Fitting a minibinder to a DUF4258 domain-containing protein

The surface that this binder covered on its target, a DUF4258 domain-containing protein, was a patchwork of strands, helices and loops. The strands offered aromatic and branched hydrophobic side chains, while the helices and loops added lysines, threonines and aspartates.

Target sequence: MVHDKIYWQLTSVLGKKIHTTKEYWEKIVTTKHPAIKGKESEVKLTLTDADEVRVSKTDKTVFLYYKATKKGFLCVVVKHQNREGFIITTYITEKIKEGRTIWRK

Starting binder sequence: NIEEFEDYLDRFLPIASKFVDGKISAEEYERLFLKFLKEVPDEKIREDFLIDYAYFTEEGLRIEAENQ

Backbone model:
Amino acid sequence: MVHDKIYWQLTSVLGKKIHTTKEYWEKIVTTKHPAIKGKESEVKLTLTDADEVRVSKTDKTVFLYYKATKKGFLCVVVKHQNREGFIITTYITEKIKEGRTIWRK
Amino acid sequence: NIEEFEDYLDRFLPIASKFVDGKISAEEYERLFLKFLKEVPDEKIREDFLIDYAYFTEEGLRIEAENQ
């Protein structure tokens, strides 16, 4: 079954092949989290060179990748499925949520 | 505010994740999502989750079709 076109795909610090799709990425940068517009390279680095990854408190298959910025953190939320995954959302935040860290640089 | 969004995200994720993992039906996913959405008073946050609901619906139906 063909779905929304893959926009890009990369391997995260956890060895997962993470993708996003073109139409959904546009929704993120235009509607959901406009502050991410123009920060695509930083989102990619957050996945490939994260400072910290935490598992979601409410879903053990959802992971929050964090990378420090000048004014806080970039967070990329990913659904993992076996050896792959897809971006759920991404946003800028002032601090890392309390929770269990599973990876730290 | 981002902290409020993060709190609602924690509640949305198990619902959507179960659906794309094939653990609940599309009907149950819709029912649980609408119940969740009633608890979100902020219209901008509701719009965010309507977008997420549509995205996960598309992904879940795609995965289900591939497994048939």

The 68-residue minibinder met this surface with two helices. Its helix 1 ran from target Y91 and K97 past T58 and D59 to K79, and its helix 3 covered target Y24, K32 and F86. All structures and outcomes here were computed, so calling a variant better or worse reflects a prediction and never a measurement. Each variant was made from the best design so far.

1. The first replacement was D48L in helix 3, where the aspartate rested against target K32. Computed binding stayed about the same, and the starting design was retained. Leucine touched the same lysine, suggesting that a negative charge was not essential here.

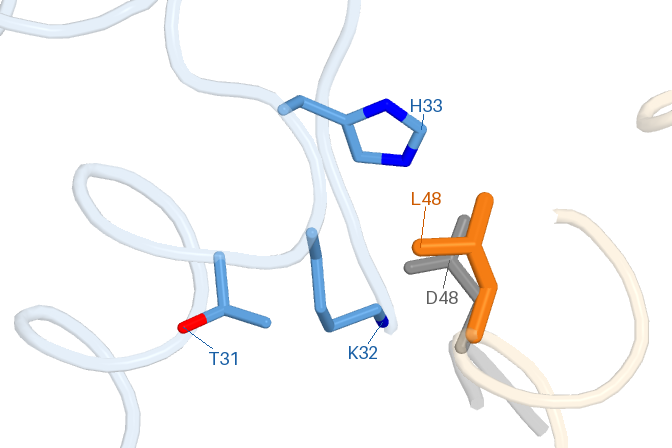
D48L beside target T31, K32 and H33, with the old side chain in gray, the new one in orange and target residues in blue. These views use one predicted model apiece and draw its polar contacts as dashes; the text goes by what most predictions agree on, which may be fewer bonds.

2. This variant combined E6V, Y55I and R62Y. Binder E6 had hydrogen-bonded to target Y91 and K97, binder Y55 had lain against target Y24 and F86, and binder R62 had no consistent partner. Predicted affinity decreased, and the variant was dropped. Valine kept its neighbors but lost the hydrogen bonds, isoleucine reached only target Y24, and the new tyrosine met target M1. The missing bonds or the lost F86 contact could each have contributed.

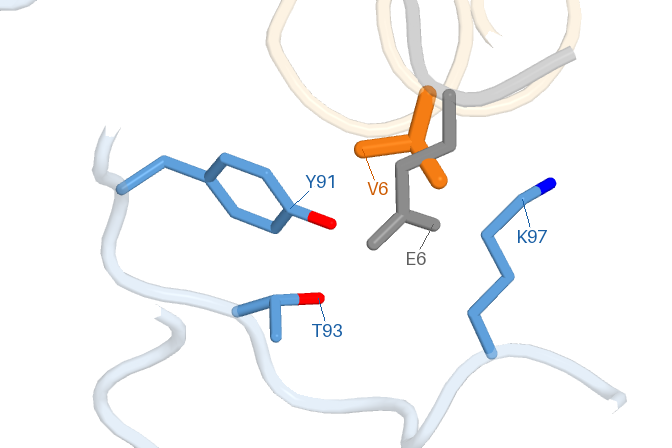
E6V with target Y91, T93 and K97.

3. S17Y put an aromatic ring in helix 1, in place of a serine that hydrogen-bonded to target D59, T61 and K79. It was predicted to destabilize the complex severely and was discarded. The binder could no longer be placed reliably on the target, perhaps because tyrosine was too large for this polar niche.

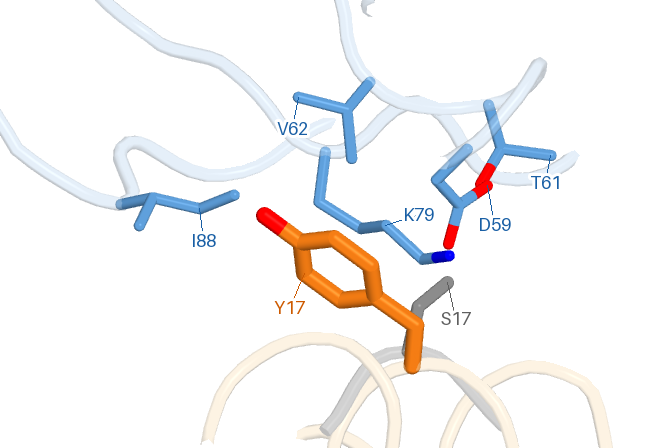
S17Y among target D59, T61, V62, K79 and I88.

4. I2V trimmed one carbon from a side chain that leaned on target Y91 at the start of helix 1. Predicted affinity hardly moved, so isoleucine stayed. Valine still reached Y91, which may explain the tolerance, although binder E6 lost its backbone hydrogen bond with target K97.

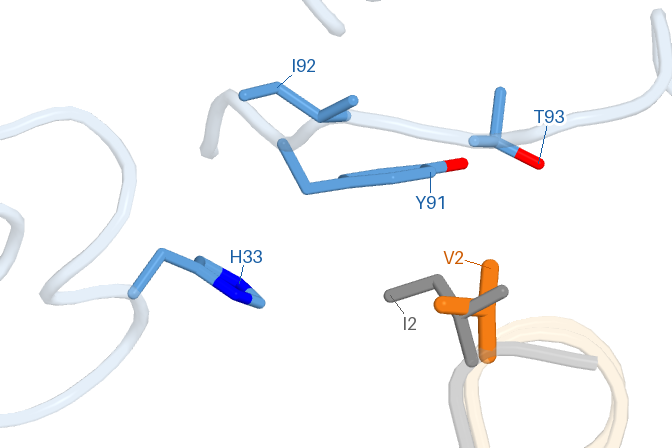
I2V near target H33, Y91, I92 and T93.

5. P14A and Y55F changed a proline that touched target T58 and the tyrosine beside target Y24 and F86. Computed binding went down sharply, and neither was kept. Phenylalanine preserved both aromatic contacts, and binder E6 gained a hydrogen bond to target T93, but alanine made no lasting contact and binder L13 left target V62. Looser seating of helix 1 may have been responsible, though the missing tyrosine hydroxyl could not be ruled out.

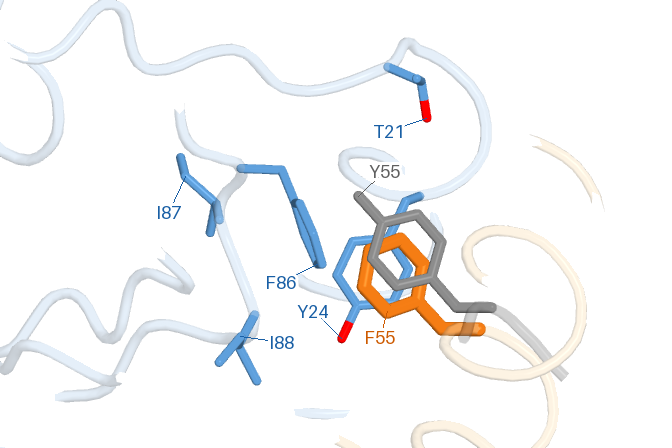
Y55F with target T21, Y24, F86, I87 and I88.

6. D52V, F56W and R62Q all fell in helix 3. Binder D52 had formed a hydrogen bond with target Y24 and a salt bridge with K32, binder F56 had covered target F86 and I88, and binder R62 had no regular contact. The predicted stability of the complex was essentially unchanged, and the variant was not adopted. Valine met target I28, tryptophan added target K79, and glutamine grazed the target's N-terminus. The binder also shifted, moving its I2 and F5 from target Y91 toward K32, so new packing may have offset what was lost.

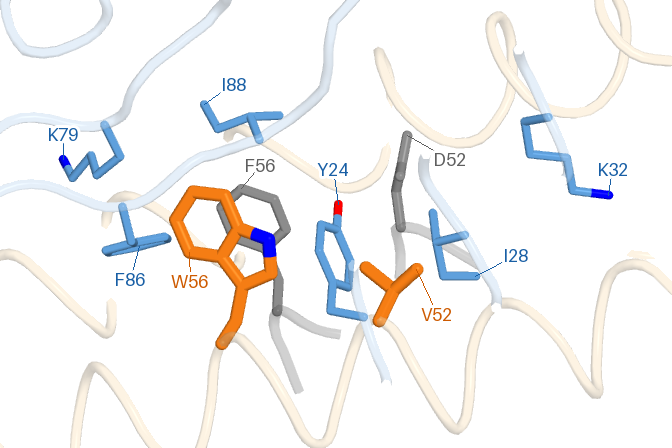
F56W and D52V with target Y24, I28, K32, K79, F86 and I88.

7. S17N and Y55V replaced the serine bonded to target D59, T61 and K79 and the tyrosine lying on target Y24 and F86. The pair was predicted to destabilize the complex and was set aside. Asparagine bonded to D59 and K79 but not T61, and valine touched only Y24. Binder D10 and P14 also lost contacts with target T58, hinting that even a modestly larger residue at position 17 disturbed the fit along this loop.

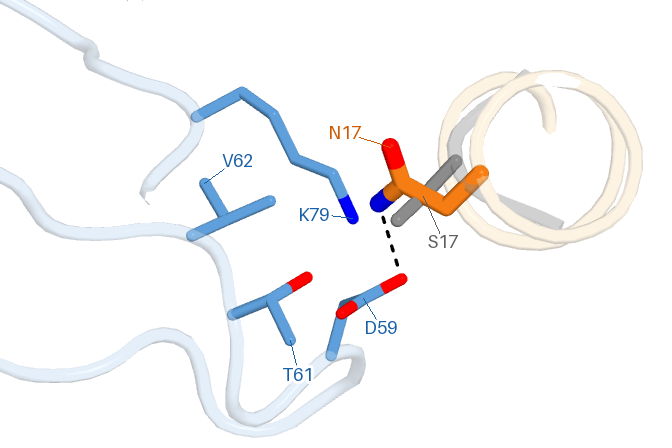
S17N beside target D59, T61, V62 and K79.

8. Next came Y55G, E59D and R62I. Of the original residues, only the tyrosine had steady partners, target Y24 and F86. A large decrease in predicted affinity ruled the variant out. Glycine scarcely reached Y24, aspartate sat against F86, and isoleucine brushed target D4, H19 and T21. Glycine offers no side chain and tends to weaken helices, making it a plausible but unproven cause.

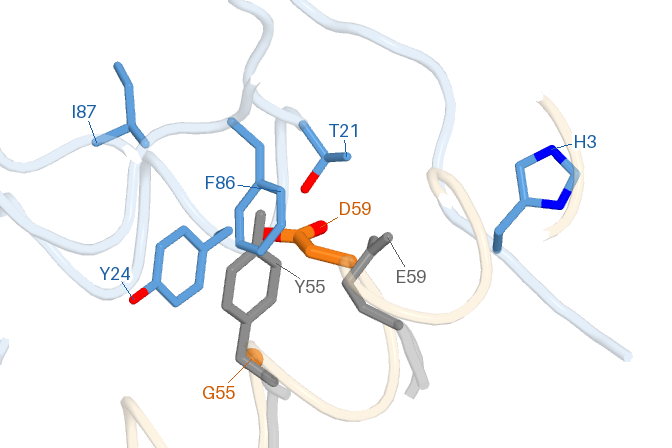
E59D and Y55G with target H3, T21, Y24, F86 and I87.

9. S17R, D52E and F56L altered the serine's bonds to target D59, T61 and K79, the aspartate's links to target Y24 and K32, and the phenylalanine's packing on target F86 and I88. Computed binding went down steeply, and all three were discarded. No trustworthy arrangement of the complex emerged. Crowding by arginine would be consistent with S17Y, but the other replacements may have shared the blame.

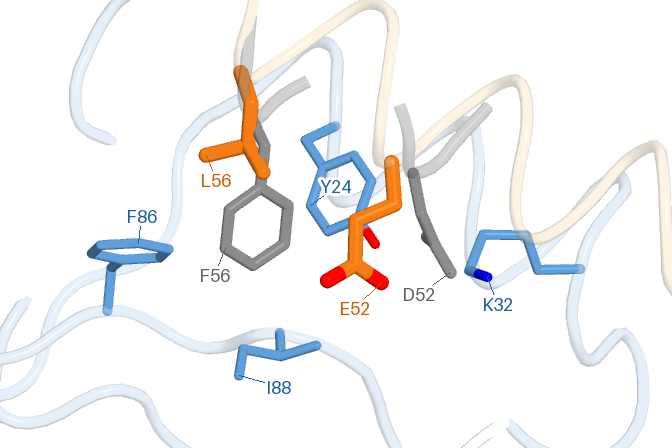
D52E and F56L, laid onto the earlier design's pose, with target Y24, K32, F86 and I88.

10. S17E, on its own, exchanged the serine bonded to target D59, T61 and K79 for a longer, acidic residue. Predicted affinity decreased greatly, so serine remained. Glutamate formed a salt bridge with K79 but also came close to the negatively charged D59, and binder D10 and P14 again lost contacts with target T58. Repulsion and extra bulk probably outweighed the new bridge.

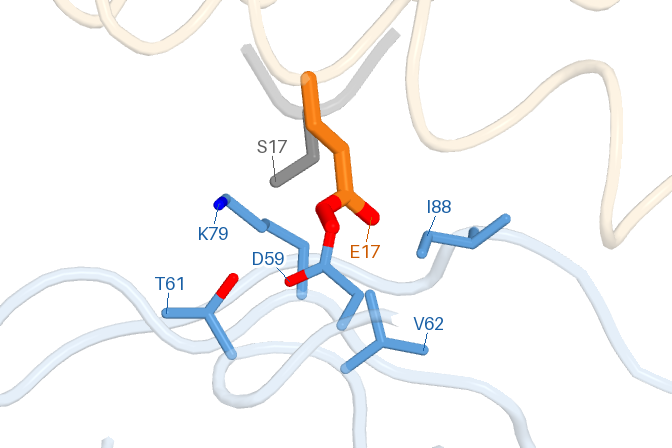
S17E among target D59, T61, V62, K79 and I88.

11. D10E, V20L and I63L were tried together. Binder D10 had contacted target T58 and formed a salt bridge with K97, while binder V20 had skimmed target K79 and Q81, and binder I63 only Q81. Computed binding held roughly level, leaving the starting design in place. Glutamate traded the salt bridge for hydrogen bonds along target S56, K57 and T58. Binder L20 engaged target K79, Q81 and F86, while binder L63 stayed marginal. These gains may have been cancelled by the lost links to K97.

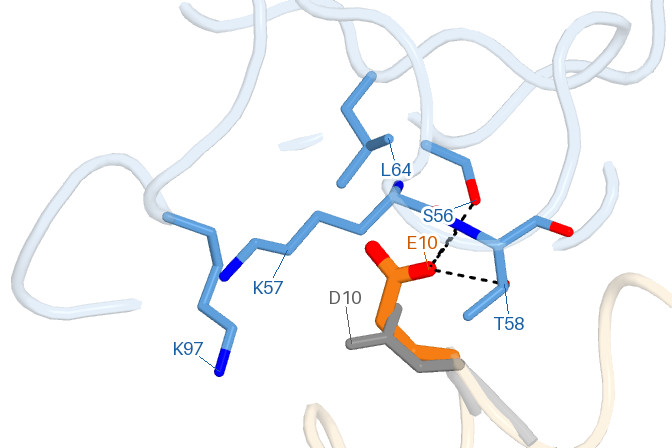
D10E with target S56, K57, T58, L64 and K97.

12. P14N, V20E and E47L replaced the proline against target T58, the valine at the fringe of target K79 and Q81, and a glutamate just reaching target T31. Together they were predicted to destabilize the complex strongly, and none was kept. The binder's placement was too uncertain for contacts to explain why. Both variants lacking P14 fared badly, although neither changed it alone.

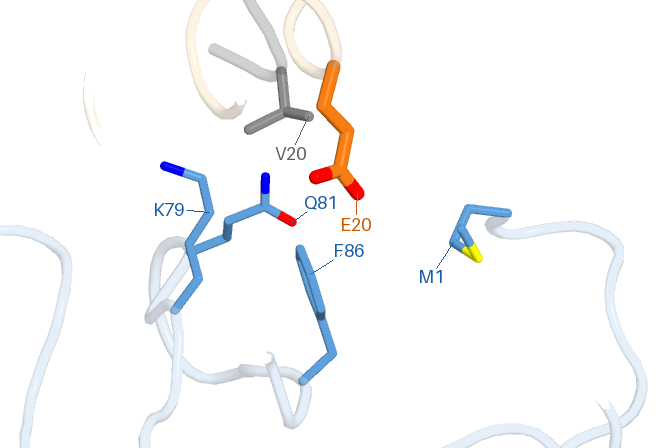
V20E near target M1, K79, Q81 and F86.

13. L9Y enlarged a leucine in faint contact with target V77, T89 and Y91, while I51V shortened an isoleucine nestled against target K27, T31 and K32. Computed binding went down, and the variant was dropped. Tyrosine reached target I88 as binder L13 lost target V62, and valine touched target Y24 and K27 but left T31 and K32. Either crowding under helix 1 or thinner packing under helix 3 could account for the decline.

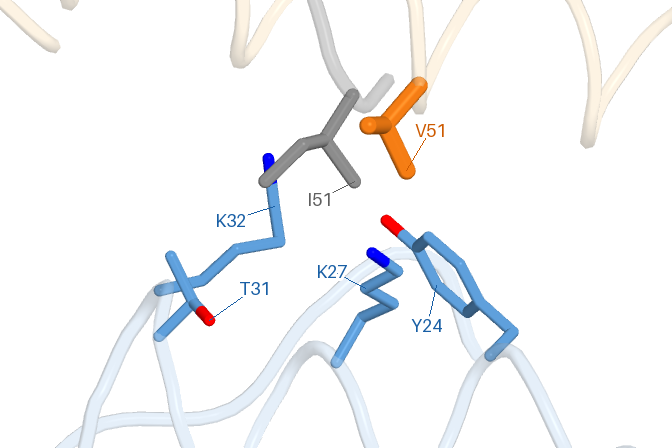
I51V with target Y24, K27, T31 and K32.

14. L9M gave the same leucine, at the edge of target V77, T89 and Y91, a more flexible substitute. There was no appreciable change in predicted affinity, and leucine was retained. Methionine only grazed target I88 and T89, apparently adding little.

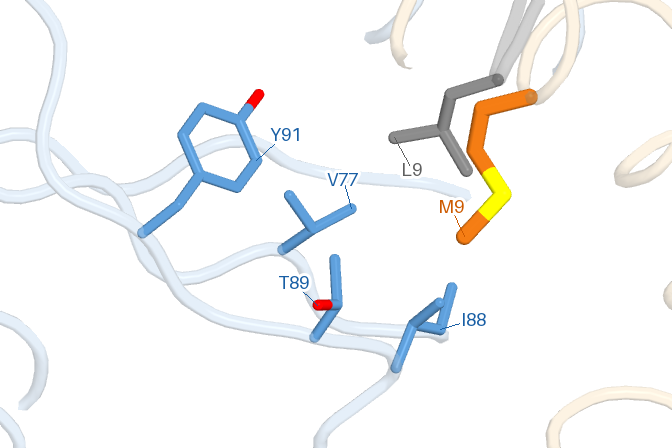
L9M near target V77, I88, T89 and Y91.

15. F5Y added a hydroxyl to a ring lying on target H33 and Y91, and D48M replaced the aspartate beside target K32. Predicted affinity increased, making this the best design so far. Tyrosine kept the ring contacts, added target T89 and hydrogen-bonded to K32, while methionine lay against that same lysine. Binder V20 and E47 also settled onto target K79 and T31, respectively. The new hydrogen bond was an attractive explanation, but this variant could not separate the two replacements.

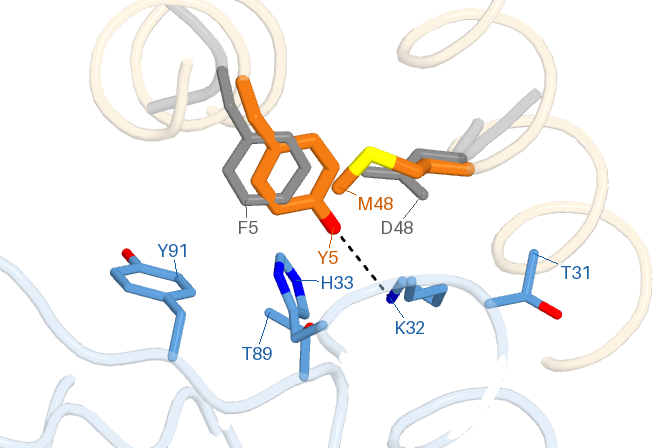
F5Y and D48M with target T31, K32, H33, T89 and Y91.

16. F49L changed a helix 3 phenylalanine that had no sustained contact with the target. Computed binding went up, and the replacement was carried forward. Leucine had no steady target partner either, and binder D21 lost a hydrogen bond to target Q81, so the contacts did not explain the gain. A change in the binder's internal packing was one possibility.

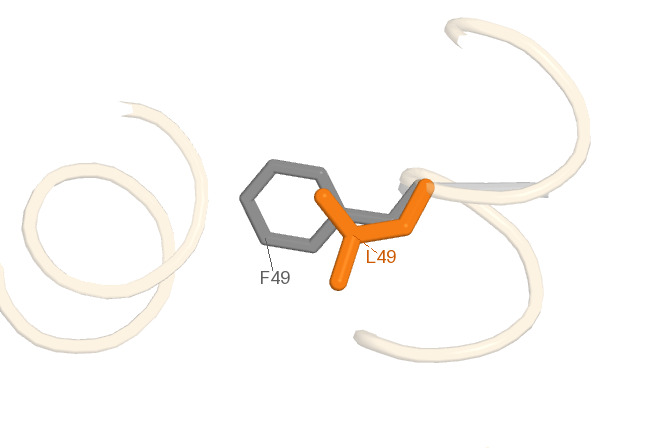
F49L, with no target residue close enough to be drawn.

17. This variant brought together I2L, E6Q and Y55N. In the best design so far, binder I2 touched target Y91, binder E6 hydrogen-bonded to it, and binder Y55 lay against target T21, Y24 and F86. The combination was predicted to stabilize the complex, and all three were kept. Leucine extended to target T93, and glutamine held the Y91 bond while touching target K97. Asparagine stayed on Y24 and hydrogen-bonded to the backbone of target I87, and binder E58 gained a bond to the backbone of target H3. None of the earlier substitutes at position 55 had a side chain able to make the I87 bond, which may have mattered, though the credit belonged to the set.

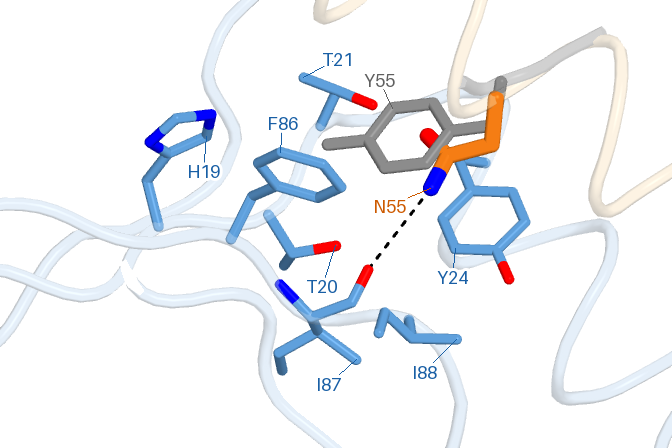
Y55N with target H19, T20, T21, Y24, F86, I87 and I88.

18. E58R reversed the charge of the helix 3 residue bonded to the backbone of target H3. Computed binding was much as before, so glutamate stayed. Arginine rested on target V2 instead, and binder V20 regained target F86, suggesting that the H3 bond was dispensable or readily compensated.

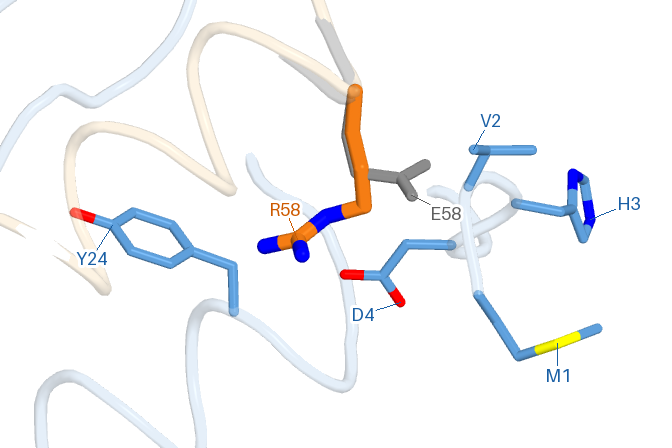
E58R near target M1, V2, H3, D4 and Y24.

19. M48D restored the original aspartate where methionine lay against target K32. Predicted affinity remained about level, and the design kept methionine. Aspartate touched the same lysine, while binder D7 gained a salt bridge to target K97 and a few packing contacts elsewhere lapsed. Together with D48L, this suggested that F5Y had supplied most of the gain in variant 15.

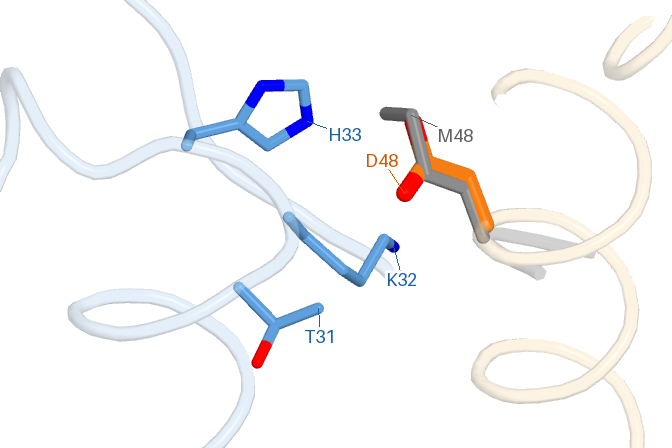
M48D beside target T31, K32 and H33.

The best design overall was variant 17, carrying I2L, F5Y, E6Q, D48M, F49L and Y55N. Its predicted affinity was far higher than that of the starting design, and its interface was modelled with confidence.

Final binder sequence: NLEEYQDYLDRFLPIASKFVDGKISAEEYERLFLKFLKEVPDEKIREMLLIDYANFTEEGLRIEAENQ

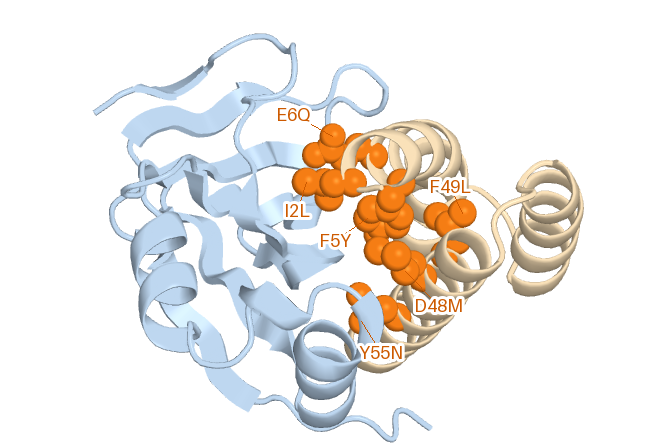
The whole final complex, with the target in pale blue, the binder in pale orange and side chains that differ from the start as orange spheres.

Along binder helix 1, the predictions most clearly favored a small polar residue at position 17, facing target D59 and K79. Every variant that replaced this serine did worse, including tyrosine and glutamate on their own. They also favored an aliphatic residue at position 2 and a hydrogen-bonding one at 6, both against target Y91, and a tyrosine at 5 to reach target K32 and H33. Binder D10, L13 and P14 completed this side by covering target T58, V62 and I88.

Along helix 3, the favored design set isoleucine 51 against the target's helix, aspartate 52 between target Y24 and K32, and an aromatic residue at 56 on target F86 and I88, although valine at 52 was tolerated alongside tryptophan at 56. It had leucine at 49, without steady target contact, and asparagine at 55 to bond with the target's strand backbone. Binder positions 48 and 58 accepted quite different side chains. The predictions argued against bulk or negative charge at 17 and, less directly because those replacements came in combinations, against removing proline 14 or putting glycine or a purely hydrophobic side chain at 55.